A tryptophan, set in a helix between an arginine and a histidine, is the most distinctive residue of the site we consider here. The target is a TfoX C-terminal domain-containing protein from Methanimicrococcus, and its partner is a 92-residue minibinder. Every structure and every effect on binding described here is computed rather than measured.

Target sequence: MGCCKKKIQNQNAERKQNTESKQNALSAEIEKLEDMPNIGKVVAEKLREVGIETPDQLRAAGSREALLRLRERDSGACLSMLCGLEGAICGVRWHDLPEETKAELKFFHKNLE

Starting binder sequence: QSLAEEIFEEAEELGLDVLKDYKEDEFFREFLENLEDEEKLERVLKRYGSYEDDFKEDFLESLEEVFEESGRFRRQARIVKRILERVRRRRQ

This is the structural model for those sequences.
């Protein structure tokens, strides 16, 4: 498991203990792809074109699968986009991803062919 | 030495780490190599999709910081400023 998954699990446990009514507000705030970190209007539209329409769908697909789908339609599927997708799934800006995670994504991206 | 490498080295000499995450990315390297010619930059941007992406804005802001501290890349700084303004307008 990556460090990102452990970080998300810890945050969710704390939220469940402390925030019954805030849970509904947080769900409403993150209902569109554009509400996720690193994902703006353009990337969100491209994700929708490849069948990834919601944050839950992006989380289910994962950053690597999402990039592969985007790459089939758009040559702009660069390393920073892959890192941005992973950061979105993890709920952090891509610069703040663990260095181990960035290294794994770089290795994956370098070996696409 | 390529223009991209000159810019990365200048940031290091200034003690700025804002560009470190971009060094391995083929888009950002190609962007930097063509930074003196807006027509070539437009072709690079089209090849890599839209430059309205939020993380492209972060890159342009990091470049602006390096160029403001350096003073060596005045023409490139003007081009970056124009592109950043266009990216920001498109997002609104």
């Amino acid at each position: 498991m990556g460090c990102c998954k452990k970080k998300i699990q810890n945050q969710n446990a704390e939220r469940k203990q402390n925030t019954e009514s805030k849970q509904n507000a947080l769900s409403a705030e993150i209902e569109k792809l554009e509400d996720m970190p690193n994902i703006g209007k353009v990337v969100a539209e491209k994700l929708r074109e490849v069948g990834i329409e919601t944050p839950d769908q992006l989380r289910a697909a994962g950053s690597r699968e999402a990039l592969l789908r985007l790459r089939e339609r758009d040559s702009g599927a660069c390393l920073s986009m892959l890192c941005g997708l992973e950061g979105a799934i993890c709920g952090v800006r891509w610069h703040d991803l663990p260095e181990e995670t960035k290294a794994e994504l770089k290795f994956f991206h370098k070996n696409l062919e | 030495q390529s223009l991209a490498e000159e810019i990365f080295e200048e940031a290091e000499e200034l003690g700025l780490d804002v560009l470190k995450d971009y060094k391995e990315d083929e888009f950002f390297r190609e962007f930097l190599e063509n930074l003196e010619d807006e027509e070539k930059l437009e072709r690079v941007l089209k090849r890599y999709g839209s430059y309205e992406d939020d993380f492209k804005e972060d890159f342009l802001e990091s470049l602006e910081e390096v160029f403001e501290e350096s003073g060596r890349f005045r023409r490139q700084a003007r081009i970056v400023k124009r592109i950043l303004e266009r990216v920001r307008r498109r997002r609104q």

That tryptophan is the target's Trp94, flanked by Arg93 and His95. In the starting model, a binder loop carrying Asp21, Tyr22, Glu24 and Asp25 spans the target's Trp94, His95, Lys102, Lys106, Cys78 and Ser80. The binder's fourth helix brings Asp54, Phe55 and Asp58 to the interface, and its second and third helices also make contact. Each trial alters the baseline, meaning the best design so far.

Trial 1 puts glutamine in place of Asp25 and alanine in place of Glu26. Asp25 rests against the target's Cys78 and hydrogen-bonds to the backbone and side chain of Ser80, while Glu26, in the second helix, only grazes the target. This variant's predicted binding is weaker than the baseline's. It cannot be placed reliably on the target, and we keep the starting design. Disturbed bonds to Ser80 are a plausible cause, although the two changes are not separated.

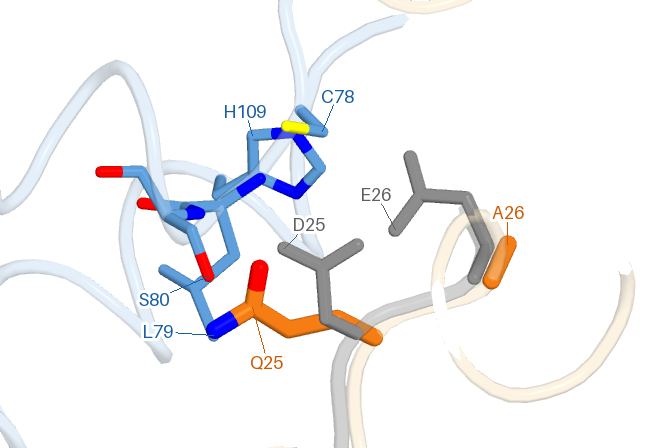
Glutamine in place of Asp25 and alanine in place of Glu26, overlaid on the earlier pose, with old side chains gray, new ones orange and the target's Cys78, Leu79, Ser80 and His109 blue. These views use one predicted model apiece and draw its polar contacts as dashes; the text goes by what most predictions agree on, which may be fewer bonds.

Trial 2 puts glutamate in place of Asp58, which forms a salt bridge from the fourth helix to the target's Arg93. Relative to the baseline, the change strengthens the modelled association, and it is carried forward. Glu58 keeps the salt bridge and also lies against the target's His95, hydrogen-bonding to it. The binder shifts, bringing its Asp53 against the target's Val42 and its Asp54 against Gly40. The extra methylene probably lets one carboxylate serve both arginine and histidine.

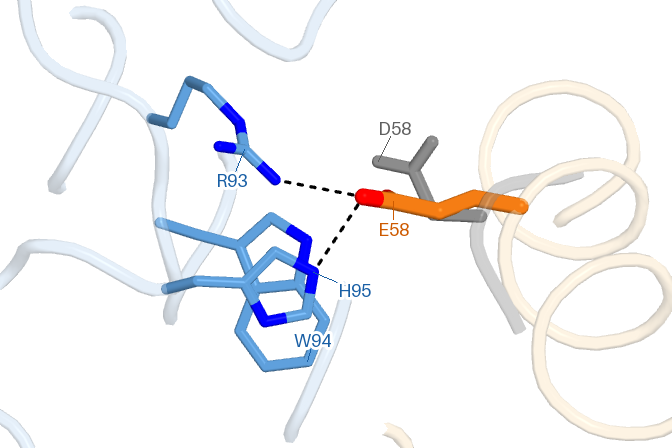
Glutamate in place of Asp58, with the target's Arg93, Trp94 and His95.

Trial 3 tests methionine in place of Phe27, a second-helix residue in light contact with the target's Cys78. Under this change, the interface is expected to become neither stronger nor weaker, so Phe27 stays. Methionine sits more fully against Cys78, but the binder's Asp53 and Glu58 lose their close fit with Val42 and His95, respectively. The gain and losses may cancel.

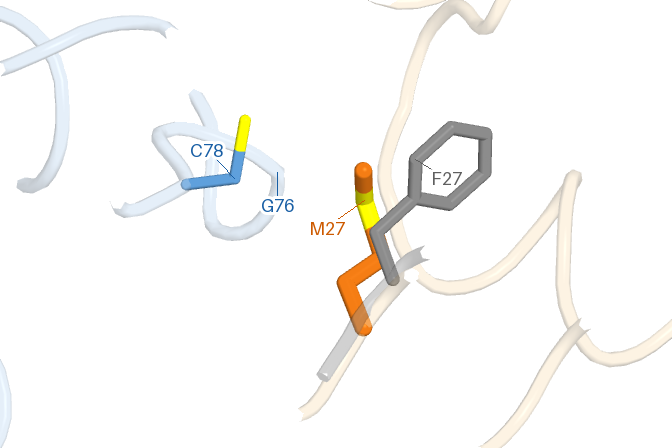
Methionine in place of Phe27, with the target's Gly76 and Cys78.

Trial 4 combines aspartate in place of Glu24, isoleucine in place of Tyr51 and leucine in place of Lys56. Glu24 forms a salt bridge with the target's Lys106. In the fourth helix, Tyr51 leans on the target's Lys46 and Met81, and Lys56 has no consistent partner. The outcome is a large predicted gain in binding, and all three changes enter the baseline. Asp24 retains the salt bridge, Ile51 just brushes the target's Gly76 and Met81, and Leu56 stays out of the interface. The binder's Asp21 also settles against His95. These modest differences do not explain so large a gain, and no single change can take the credit.

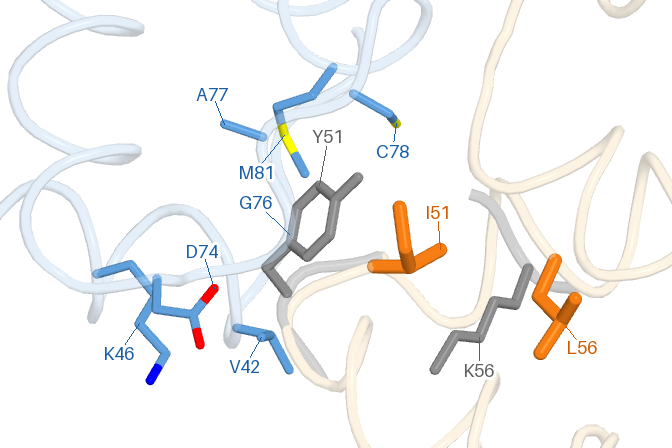
Isoleucine in place of Tyr51 and leucine in place of Lys56, with target residues including Lys46, Gly76 and Met81.

Trial 5 puts alanine in place of Asp21. This loop residue lies against the target's Trp94 and His95, hydrogen-bonds to His95 and pairs with Lys102, while sitting near the like-charged Glu99. The alanine form is predicted to grip the target far less tightly and is set aside. No dependable bound structure emerges. We infer that the hydrogen bond and salt bridge outweigh any repulsion from Glu99.

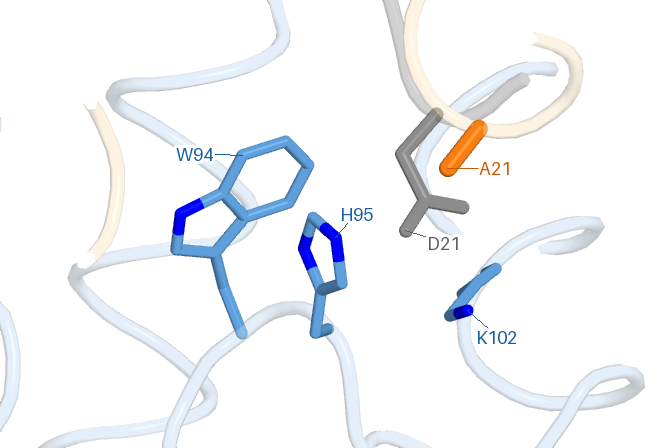
Alanine in place of Asp21, with the target's Trp94, His95 and Lys102.

Trial 6 puts tyrosine in place of Asp25, which now touches the target's Cys78 and Leu79 and hydrogen-bonds to the Leu79 and Ser80 backbone and the Ser80 hydroxyl. Computed affinity stands far below that of the baseline, so Asp25 remains. The variant's position on the target is uncertain. A compact carboxylate is well suited to accepting bonds from neighbouring backbone amides, and a bulky phenol probably cannot reproduce that geometry.

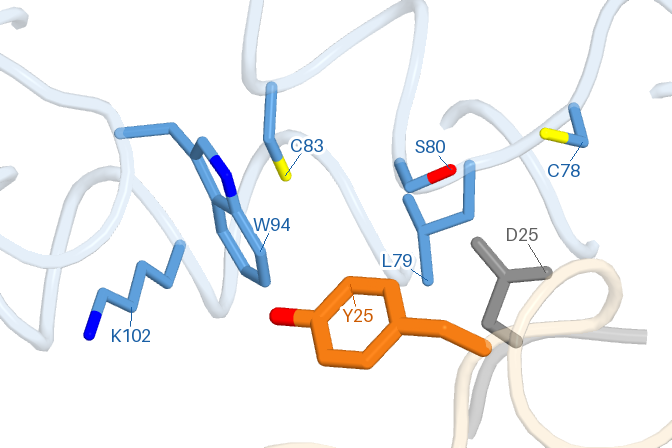
Tyrosine in place of Asp25, with target residues including Cys78, Leu79 and Ser80.

Trial 7 tests aspartate in place of Ser50, a fourth-helix residue that skims the target's Val42 and Lys46. Predicted binding for this variant is on par with the baseline, which keeps Ser50. Aspartate rests against the target's Lys46 and Met81 but forms no salt bridge, which may be why the added charge earns nothing.

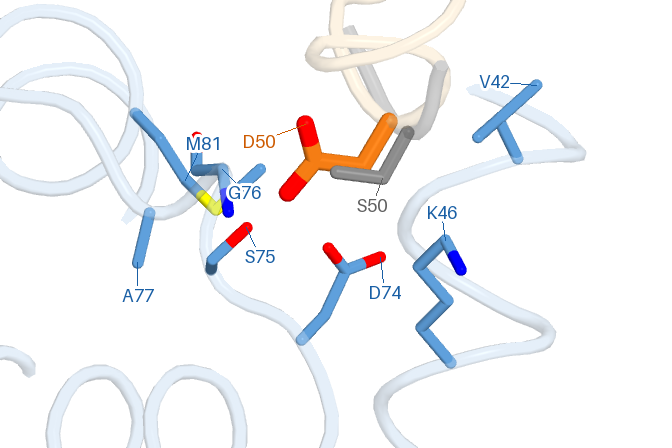
Aspartate in place of Ser50, with target residues including Val42, Lys46 and Met81.

Trial 8 combines aspartate in place of Tyr22, proline in place of Asp25 and tyrosine in place of Phe28. Tyr22 lies against the target's Trp94 and His95, Asp25 bonds to Leu79 and Ser80, and Phe28, in the second helix, grazes Ser80. Relative to the baseline, these changes greatly weaken the predicted association, and none is kept. The modelled complex is too uncertain to read. Losing the Asp25 carboxylate could suffice, though removing an aromatic ring from beside Trp94 may contribute.

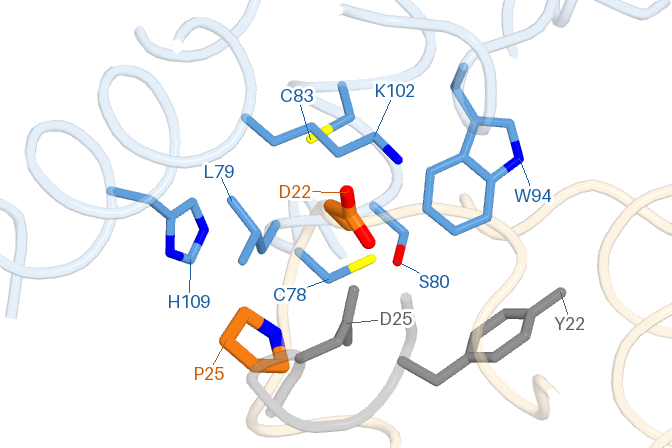
Proline in place of Asp25 and aspartate in place of Tyr22, overlaid on the earlier pose, with target residues including Leu79, Ser80 and Trp94.

Trial 9 brings isoleucine in place of Asp24, aspartate in place of Glu26 and proline in place of Phe28. Asp24 pairs with the target's Lys106, Glu26 has no lasting contact, and Phe28 lightly meets Ser80. Under these changes, the interface is expected to become much weaker, and the baseline holds. The binder finds no well-defined placement. Isoleucine cannot form a salt bridge and proline tends to disrupt helices, so either could be responsible.

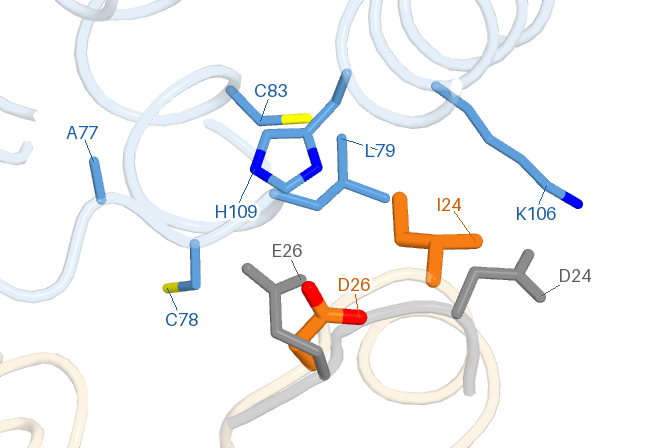
Isoleucine in place of Asp24 and aspartate in place of Glu26, overlaid on the earlier pose, with target residues including Cys78, Lys106 and His109.

Trial 10 puts glutamine in place of Glu58, the partner of the target's Arg93 and His95. The outcome is a large loss of predicted binding, with no trustworthy bound arrangement, so Glu58 stays. Glutamine has nearly the same shape and can still hydrogen-bond, but it is neutral. Read alongside trial 2, this suggests that the position depends on negative charge and benefits further from reach.

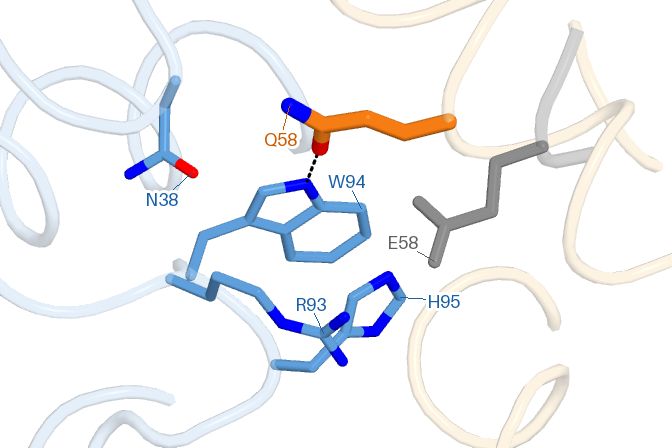
Glutamine in place of Glu58, with the target's Asn38, Arg93, Trp94 and His95.

Trial 11 combines serine in place of Asp25, aspartate in place of Glu26 and methionine in place of Phe55. Asp25 bonds to the target's Leu79 and Ser80, Glu26 is unengaged, and Phe55 nestles among the target's Asn38, Ser80, Gly84 and Trp94. This form is predicted to hold the target much less tightly and is dropped. Its contacts cannot be assigned with confidence. The loss may reflect the missing carboxylate, the missing ring, or both.

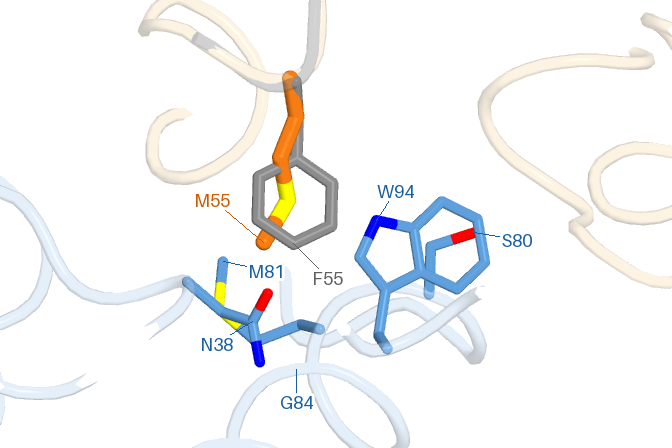
Methionine in place of Phe55, overlaid on the earlier pose, with the target's Asn38, Ser80, Met81, Gly84 and Trp94.

Trial 12 brings proline in place of Glu26, glutamine in place of Glu52 and proline in place of Phe55. Neither glutamate touches the target consistently, whereas Phe55 occupies its niche beside Trp94. Modelled affinity falls far below that of the baseline, which is retained. Pro55 touches only the target's Met81, and Pro26 remains unengaged. Gln52 contacts the target's Ala77 and Cys78 and hydrogen-bonds to the Gly76 and Cys78 backbone, while the binder's Glu58 gains a bond to Trp94. These additions apparently cannot repay the loss of the ring and the placing of prolines in helices.

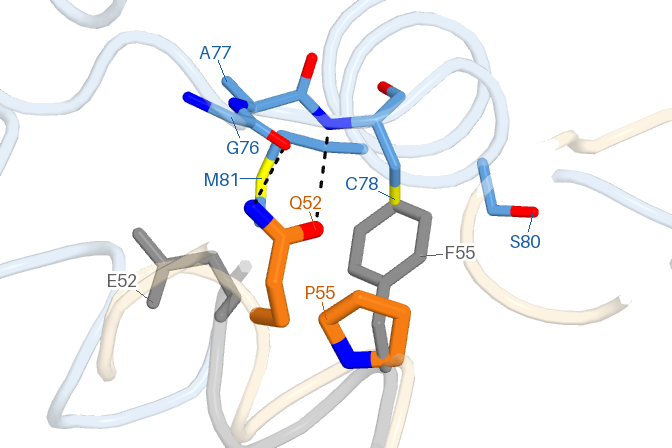
Glutamine in place of Glu52 and proline in place of Phe55, with the old binder overlaid on the new pose and target residues including Gly76, Cys78 and Met81.

Trial 13 tests isoleucine in place of Glu52, a fourth-helix residue with no regular target partner. This variant's predicted binding is stronger, and it becomes the baseline. Ile52 lies against the target's Cys78, although the binder's Phe55 loses touch with Asn38. A nonpolar side chain suits the fairly hydrophobic cysteine, which probably accounts for the gain.

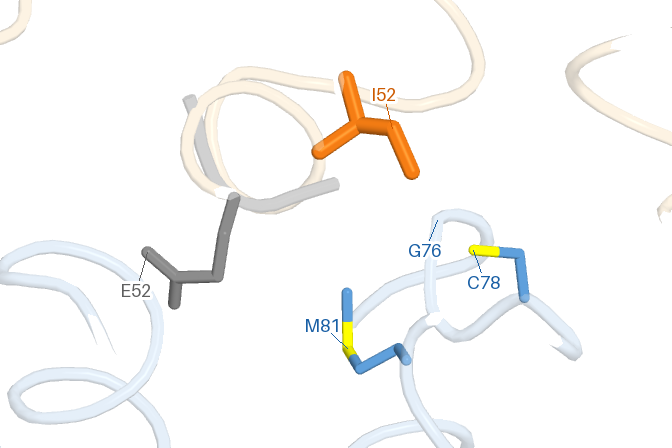
Isoleucine in place of Glu52, with the old binder overlaid on the new pose and the target's Gly76, Cys78 and Met81.

Trial 14 puts glutamate in place of Lys23, a loop residue without a stable target contact. Relative to the baseline, the change leaves the computed association essentially unaltered, so Lys23 stays. Glutamate finds no partner either, and the binder's Asp25 loses its close fit against Leu79 while keeping its hydrogen bonds. Charge seems to matter little at this position.

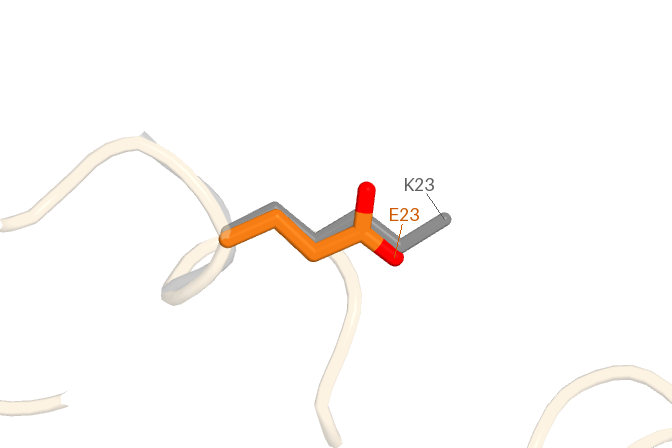
Glutamate in place of Lys23, with no target residue near enough to be drawn.

Trial 15 combines glutamate in place of Leu14, in the first helix, with lysine in place of Glu26. Neither original residue engages the target consistently. The outcome is a predicted gain in binding, and both changes are carried forward. Glu14 remains outside the interface, and Lys26 only just reaches the target's Glu113. Turning a negative charge positive near that glutamate may help, but so faint a contact does not settle the cause.

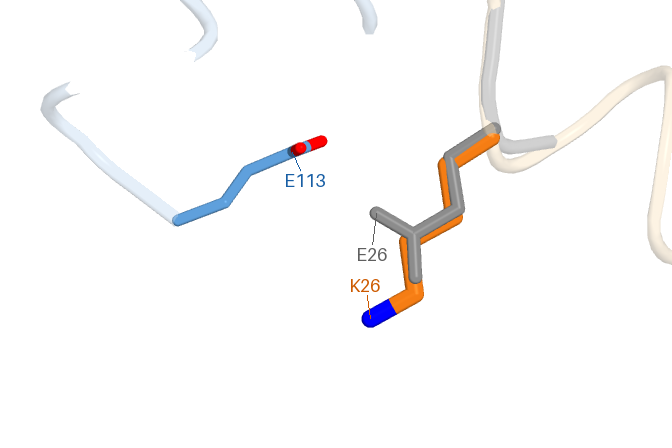
Lysine in place of Glu26, with the target's Glu113.

Trial 16 puts threonine in place of Arg47 and glutamine in place of Tyr48, both in the third helix. The Arg47 backbone hydrogen-bonds to the target's Ser75, and Tyr48 lies against Gly76, bonding to it backbone to backbone. The altered binder is expected to grip less tightly and is not kept. Gln48 still touches Gly76, but the backbone bonds disappear, as does a contact between the binder's Ile51 and the target's Asp74. The binder's Val18 and Tyr22 newly meet His95 and Ser80, respectively. The original side chains may help position the backbone for bonding.

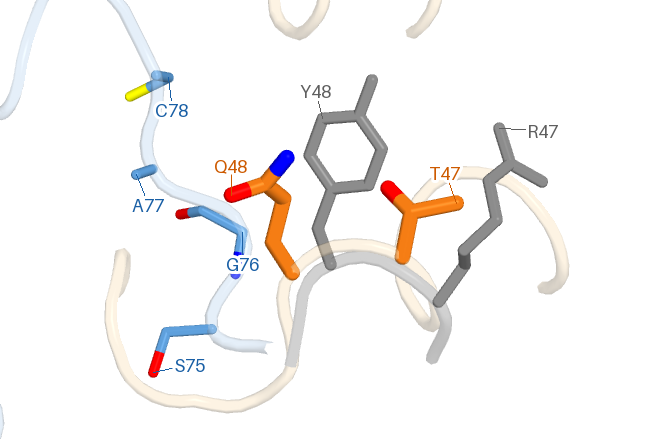
Threonine in place of Arg47 and glutamine in place of Tyr48, with the target's Ser75, Gly76, Ala77 and Cys78.

Trial 17 puts alanine in place of Asp25, which sits against the target's Cys78 and bonds to Leu79 and Ser80. Predicted affinity stands far below that of the baseline, and Asp25 is retained. Alanine merely brushes Leu79 and Ser80, without the hydrogen bonds. Since small alanine and large tyrosine both fare poorly, the missing carboxylate is a likelier explanation than crowding alone.

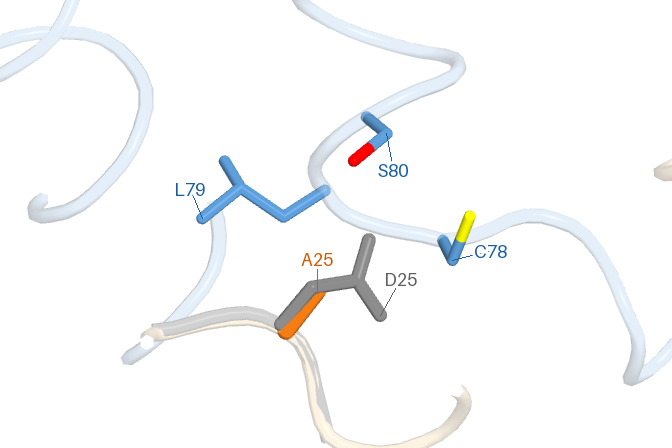
Alanine in place of Asp25, with the target's Cys78, Leu79 and Ser80.

The best design overall comes from trial 15. It differs from the start by carrying Glu14, Asp24, Lys26, Ile51, Ile52, Leu56 and Glu58, and it is predicted to bind far better, through a confidently modelled interface.

Final binder sequence: QSLAEEIFEEAEEEGLDVLKDYKDDKFFREFLENLEDEEKLERVLKRYGSIIDDFLEEFLESLEEVFEESGRFRRQARIVKRILERVRRRRQ

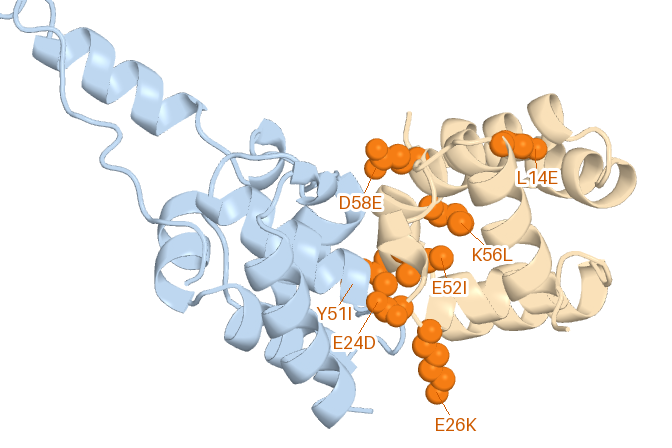
The whole final complex, with the target pale blue, the binder pale orange and side chains that differ from the start shown as orange spheres.

For this target, the predictions favor precisely placed acids around aromatic side chains. On the binder, that means Asp21 for the target's His95 and Lys102, Asp25 for Leu79 and Ser80, and Glu58 for Arg93 and His95, each supported by a single-residue change. An acid at position 24 facing Lys106, and the rings of Tyr22 and Phe55 against Trp94, also appear favored, though that evidence comes from combined changes.

Around this core, the predictions favor nonpolar Ile52 against the target's Cys78, and keeping Arg47 and Tyr48 beside its Ser75 and Gly76. In the final model, the binder's Ile51 also fits among Lys46, Asp74, Gly76 and Met81, and its Asp54 bonds to the backbone of Gly40 and Val43. Binder positions 23, 27 and 50 tolerate the substitutions tried. The predictions argue against removing the charge at positions 21, 25 or 58 and, less conclusively, against giving up the rings beside Trp94 or putting proline into the interface helices.